The target was a C-GCAxxG-C-C family protein from Absicoccus, or possibly one domain of it.

Target sequence: MKEPSEELIEQIAHDFTQEHMMCSQVTFAYAAKKLGYNVDTAKHMASIFGGGMMNGERCGALTGALMGLGLKYGHSGPEDKANEQTLQAKKKALEAAFMDQYHSLLCKDVIGANFGTPEGQKKIQEEQLTKNCPLLTARVCMLLDELL

Starting binder sequence: NKSERKLRLIIRIAQEFAGKFDQVNYRIGEAEEEVAKTGSPEAKKRLASLRAREKQLAKDMDQAFAQAREQFKNQ

The two are predicted to dock like this:
Amino acid sequence: MKEPSEELIEQIAHDFTQEHMMCSQVTFAYAAKKLGYNVDTAKHMASIFGGGMMNGERCGALTGALMGLGLKYGHSGPEDKANEQTLQAKKKALEAAFMDQYHSLLCKDVIGANFGTPEGQKKIQEEQLTKNCPLLTARVCMLLDELL
Amino acid sequence: NKSERKLRLIIRIAQEFAGKFDQVNYRIGEAEEEVAKTGSPEAKKRLASLRAREKQLAKDMDQAFAQAREQFKNQ
């Protein structure tokens, strides 16, 4: 597995800290930029998917990336449904690579606590449980480089 | 090797500061709730202090990345 560039890691750390972005906003904005879509619109759309939709559910980096796959391979009517098989194959590849590295698609499993509860939120900050999310998010962006 | 050590340092910096930002943002959220509930001058002062700490953490992270780049500048 290729490691992320130093530049990507630094940019993602900046996005999380100075731009106050969630992991879902980072990966969807990354896809939108690569595909020539409006980055601010992507950030708005992805703003609620971080922290596993704030409930410890599907990892936000994944949901942002899945929306990114939709930008290129999605359909809006019967004429572009030919991409549906490609979209499903790309989703499978993304999720399989994530499962291989992190052993769950759920935010609460990956970090070890649930953003959706006061006890989970307290544990997350006390034990710094999102410390690995910059690297995780960078790896998802690299998967988007391969899949888009 | 040198390239791998630089990458590991950059990752370590990003991970260290992600954790520190989680902690200060949690405290900011608590202070924001207290201000909303009470409006007390003490809660407002604590919130302002925490927001200043957050800004300082951002500067510290940028400086740590700059120092890491300088450390490995010579090839």

All structures and binding outcomes here were predicted by computer, and none came from an experiment.

## Trial 1

A14N/K20Q/M61L was predicted to impair binding. On the binder's first helix, N14 added a hydrogen bond to the backbone of target I9, while position 20 stayed peripheral. On the second helix, L61 only grazed target A13 and T17, where methionine had packed, perhaps because leucine has less reach. The starting design remained the parent sequence.

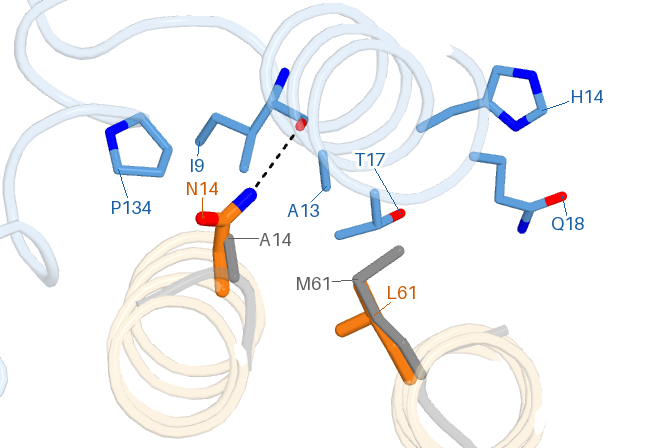
A14N and M61L near target I9, A13, T17 and P134, with old side chains gray, new ones orange and target residues blue. Here and below, any dashes link polar atoms that lie close in one sampled model; only those that persist from model to model count as bonds in the text.

## Trial 2

L7K/I10T/M61Q improved predicted binding and became the parent sequence. K7 kept leucine's packing on target E3 and E6 and added hydrogen bonds, including one to the backbone of target P4. The smaller T10 lost touch with target E10. Q61 hydrogen-bonded to target T17 and the backbone of A13, which methionine had only packed against. Polar side chains plausibly suited these polar surroundings, though no single mutation could be credited.

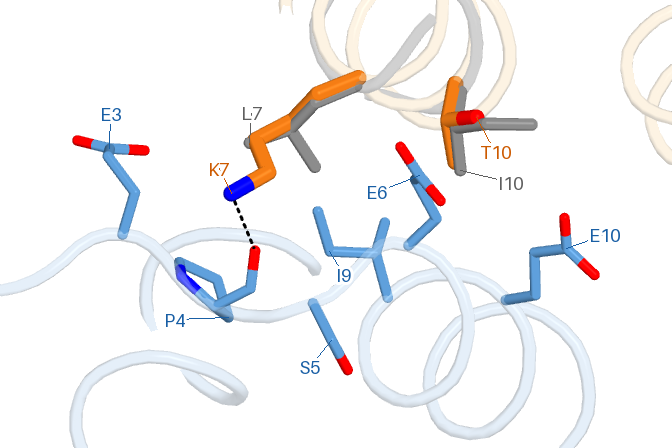
L7K and I10T beside target E3, P4, E6, I9 and E10.

## Trial 3

F21L/D62P left predicted binding essentially unchanged, and the parent sequence was kept. L21 made only glancing contact with target T17, where phenylalanine had packed, and P62 replaced a hydrogen bond to target Q18 with packing. New contacts elsewhere, including a salt bridge from binder K6 to target E6, may have compensated.

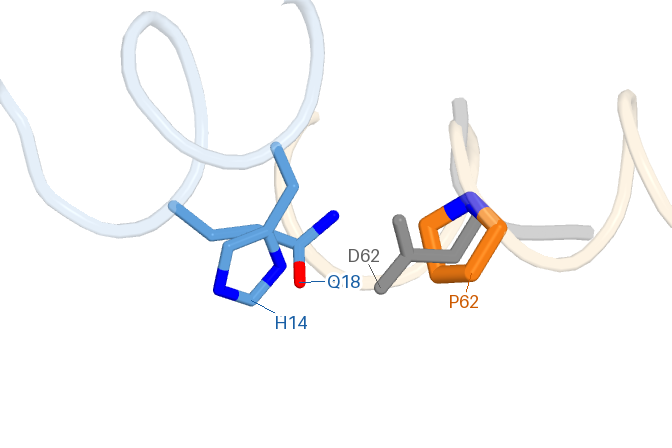
D62P beside target H14 and Q18.

## Trial 4

Q15Y/Q61M scored far below the parent sequence in silico and was dropped. Y15 kept glutamine's hydrogen bond to target N132 and extended its packing to N132 and L135. M61 packed on target A13 and T17 but lost the hydrogen bonds to both. That loss was a plausible cause, although the bulky tyrosine could also have contributed.

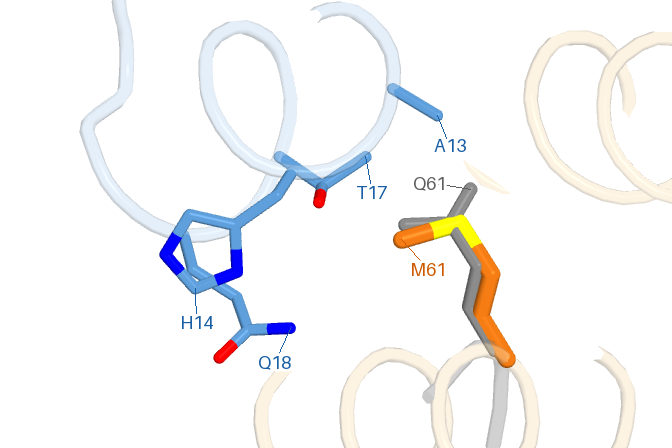
Q61M beside target A13, H14, T17 and Q18.

## Trial 5

K6R/Y26E was predicted to be highly damaging and was discarded. R6 still packed on target E6 and gained a salt bridge to target E7. Y26, further along the first helix, had lain across target Q121, K122 and Q125, whereas E26 touched only Q125. A broad aromatic ring probably covered these long side chains better than a carboxylate could.

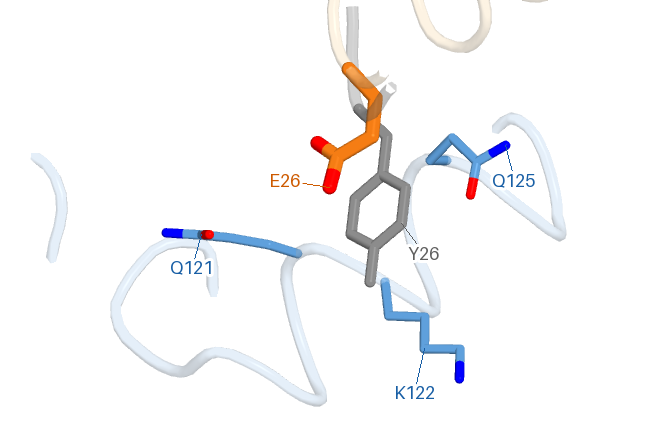
Y26E beside target Q121, K122 and Q125.

## Trial 6

T10Y/A58G outperformed the parent sequence in silico and replaced it. Threonine had packed on target E6 and I9, while Y10 packed on E6 and E10, its ring perhaps suiting the hydrocarbon stems of these glutamates. G58 gave up packing on target Q18 but kept its backbone hydrogen bond there. Nearby, binder Q61 gained packing on target T17, possibly because glycine let the second helix settle closer.

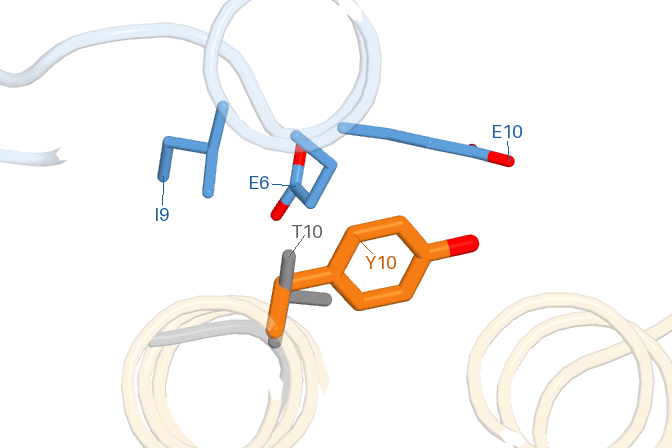
T10Y beside target E6, I9 and E10.

## Trial 7

With S3N/K6Q/D22M, predicted binding was sharply reduced, so the parent sequence stood. The binder shifted on the target, and none of the new residues held a stable contact. S3 had brushed target E6, and K6 had packed on it. D22 had packed on target I124, Q128 and T130 and hydrogen-bonded to L129 and T130. Losing polar contacts in that loop together with a positive charge near E6 may have unseated the binder.

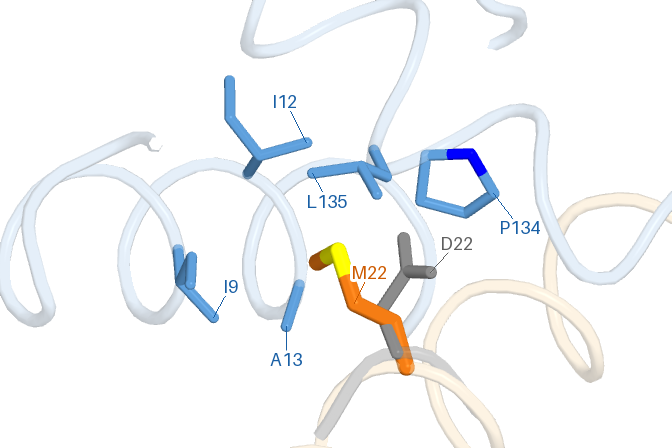
D22M, with the old binder laid onto the new pose, near target I9, I12, A13, P134 and L135.

## Trial 8

K7N/R69Y was predicted to impair binding severely and was rejected. The variant could not be placed reliably on the target, so its contacts were unknown. K7 had engaged target E3, P4 and E6, and R69, on the second helix, had formed a salt bridge with target E10. Both mutations removed positive charge facing an acidic patch, a possible reason for the result.

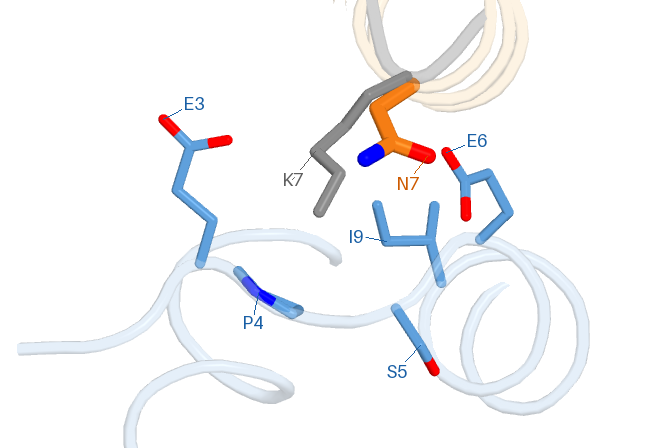
K7N, with the variant laid onto the earlier design's pose, near target E3, P4 and E6.

## Trial 9

Y10W/F21G was predicted to be tolerated but brought no clear gain, leaving the parent sequence in place. W10 kept tyrosine's packing on target E6 and hydrogen-bonded to E10 instead of packing on it. G21 lost the contact with target T17. Either the phenylalanine mattered little or other changes offset its removal.

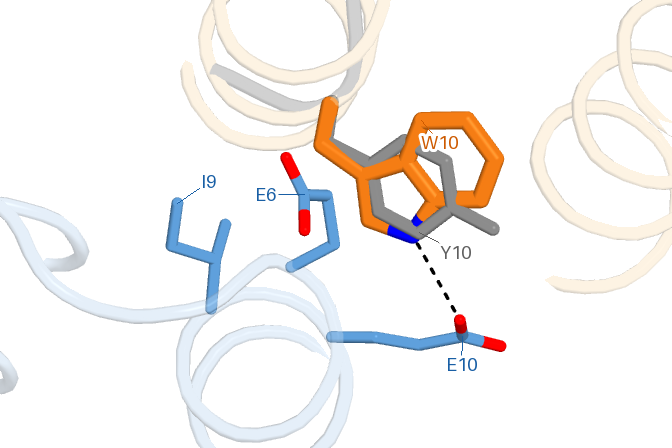
Y10W beside target E6, I9 and E10.

## Trial 10

G19R/F21L underperformed in silico and was set aside. R19 packed on target Q128 and K131, which glycine had hardly reached, and L21 kept the packing on target T17. However, binder Q15 lost its packing on K131, and binder Q23 its packing on target Q125. Since F21L had appeared in a tolerated pair, arginine was the likelier culprit, perhaps by crowding its neighbors or placing positive charge beside K131.

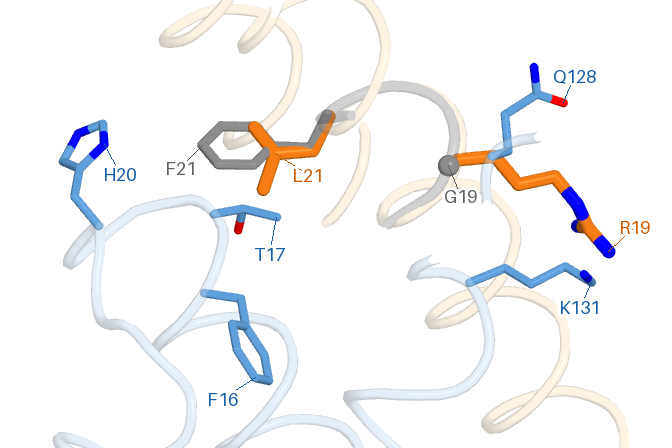
G19R and F21L near target T17, Q128 and K131.

## Trial 11

R51E/G58A reduced predicted binding and was not kept. Position 51, on the second helix, had no lasting target contact with either residue. A58 retained the backbone hydrogen bond to target Q18 and restored packing there. These contacts did not explain the decline.

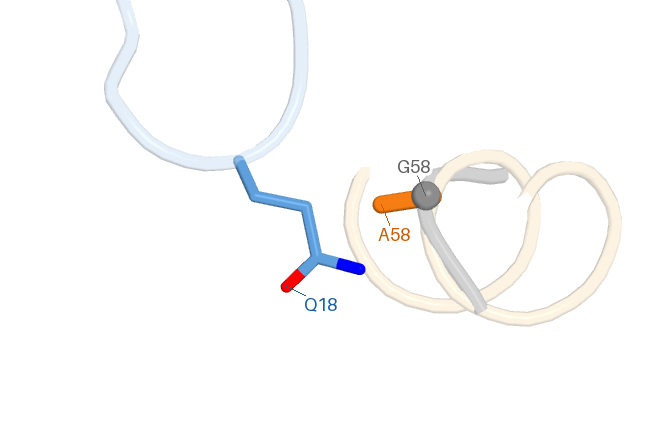
G58A beside target Q18.

## Trial 12

F21Y/E54K/F65S scored far below the parent sequence in the predictions and was dropped. No reliable binding arrangement emerged. In the parent sequence, F21 had packed on target T17, E54 had skimmed target H20, and F65 had packed on target E10 and A13. Exchanging that last ring for a small serine may have removed important support, but the other mutations could also have been responsible.

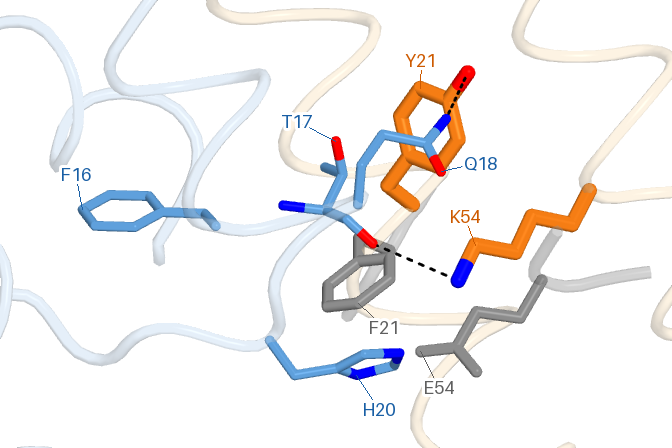
F21Y and E54K near target F16, T17, Q18 and H20.

## Trial 13

K7L/D22Q made little difference to predicted binding, and the parent sequence was retained. L7 packed on target E3 and E6 but lost lysine's hydrogen bond to P4. Q22 kept only the packing on target I124, giving up aspartate's hydrogen bonds to L129 and T130. Binder Q23 regained a hydrogen bond to the backbone of target Q125, perhaps compensating. Neither K7 nor D22 therefore seemed indispensable, suggesting that their replacement alone did not explain the earlier large losses.

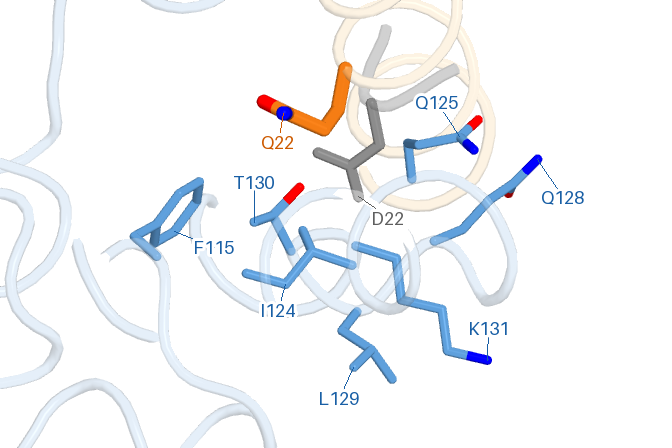
D22Q beside target I124, Q128, L129 and T130.

## Trial 14

A18Q/F65Y was predicted to be advantageous and became the parent sequence. Midway along the first helix, alanine had packed on target K131 and P134. The longer glutamine also reached target F16 and T130 and hydrogen-bonded to T130, apparently suiting a site that was partly nonpolar and partly polar. Y65 kept the packing on target E10 but left A13. Binder E54 and Q61 gained hydrogen bonds to target H20 and Q18, respectively. The two mutations were not tested separately.

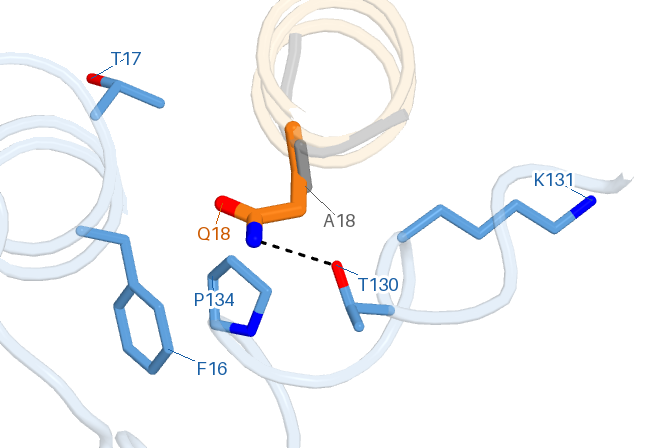
A18Q beside target F16, T130, K131 and P134.

## Trial 15

S3E/K6L/Q15N greatly reduced predicted binding and was discarded. Replacing the peripheral serine with E3 put a negative charge close to target E6. L6 preserved the packing on E6 but removed a positive charge, and binder K7 lost its hydrogen bond to target P4. N15 kept glutamine's contacts with target K131 and N132, so repulsion at the acidic patch was the more apparent explanation.

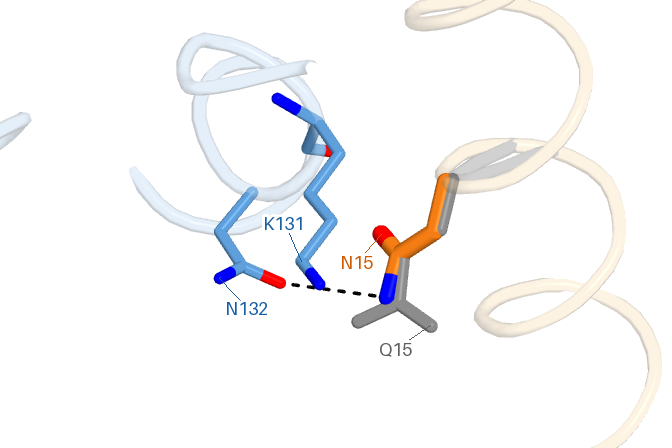
Q15N beside target K131 and N132.

## Trial 16

K7Q/Y10L underperformed the parent sequence in silico and was not adopted. Q7 kept the hydrogen bond to target P4 but lost contact with E6. L10 packed on target E6 and I9 rather than E6 and E10, and binder I11 lost its packing on I9. Poorer coverage of the glutamates may have been the cost.

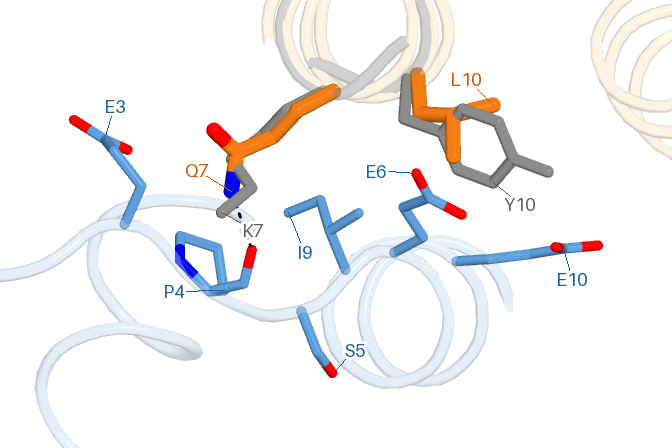
K7Q and Y10L beside target P4, E6, I9 and E10.

## Trial 17

F21I/Q23D was predicted to impair binding, so the parent sequence stayed. I21 still packed on target T17. Q23 had packed on and hydrogen-bonded to target Q125 and Q128, but the shorter D23 reached only Q125. Binder Q61 also lost its hydrogen bond to target Q18. Given the earlier tolerance at position 21, the aspartate was the likelier cause.

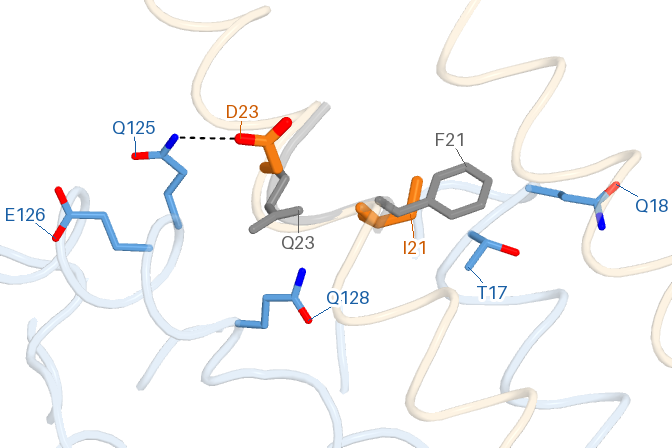
Q23D and F21I near target T17, Q18, Q125 and Q128.

## What the predictions favored

The best design came from trial 14 and carried L7K/I10Y/A18Q/A58G/M61Q/F65Y relative to the start. Its predicted binding was greatly improved, and its interface was modelled with confidence.

Final binder sequence: NKSERKKRLYIRIAQEFQGKFDQVNYRIGEAEEEVAKTGSPEAKKRLASLRAREKQLGKDQDQAYAQAREQFKNQ

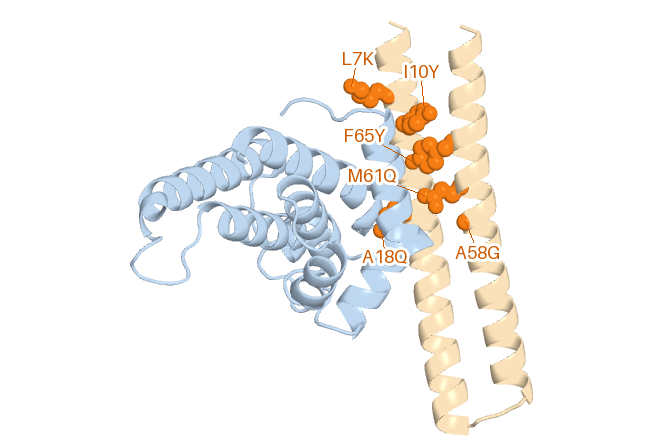
The final complex, with the target pale blue, the binder pale orange and side chains that differ from the start as orange spheres.

Around the target's acidic E6 and E10, the predictions favored positive charge at binder positions 6 and 69 and aromatic rings at 10 and 65. Position 7 accepted lysine or leucine, and the neighboring I11 supplied nonpolar packing on target I9 and L135.

Elsewhere they favored glutamines able both to pack and to form hydrogen bonds: at binder position 15 for target K131 and N132, at 18 for F16, T130 and P134, at 23 for Q125 and Q128, and at 61 for T17 and Q18. The best design also kept tyrosine at 26 across target Q121, K122 and Q125, aspartate at 22 beside T130, and glycine at 58 beside Q18. Position 21 appeared permissive.

Because mutations were always combined, these preferences remained inferences. The predictions argued against adding negative charge near target E6, putting arginine at binder position 19, shortening the side chain at 23, giving up the rings at 26 or 65, and making position 61 nonpolar.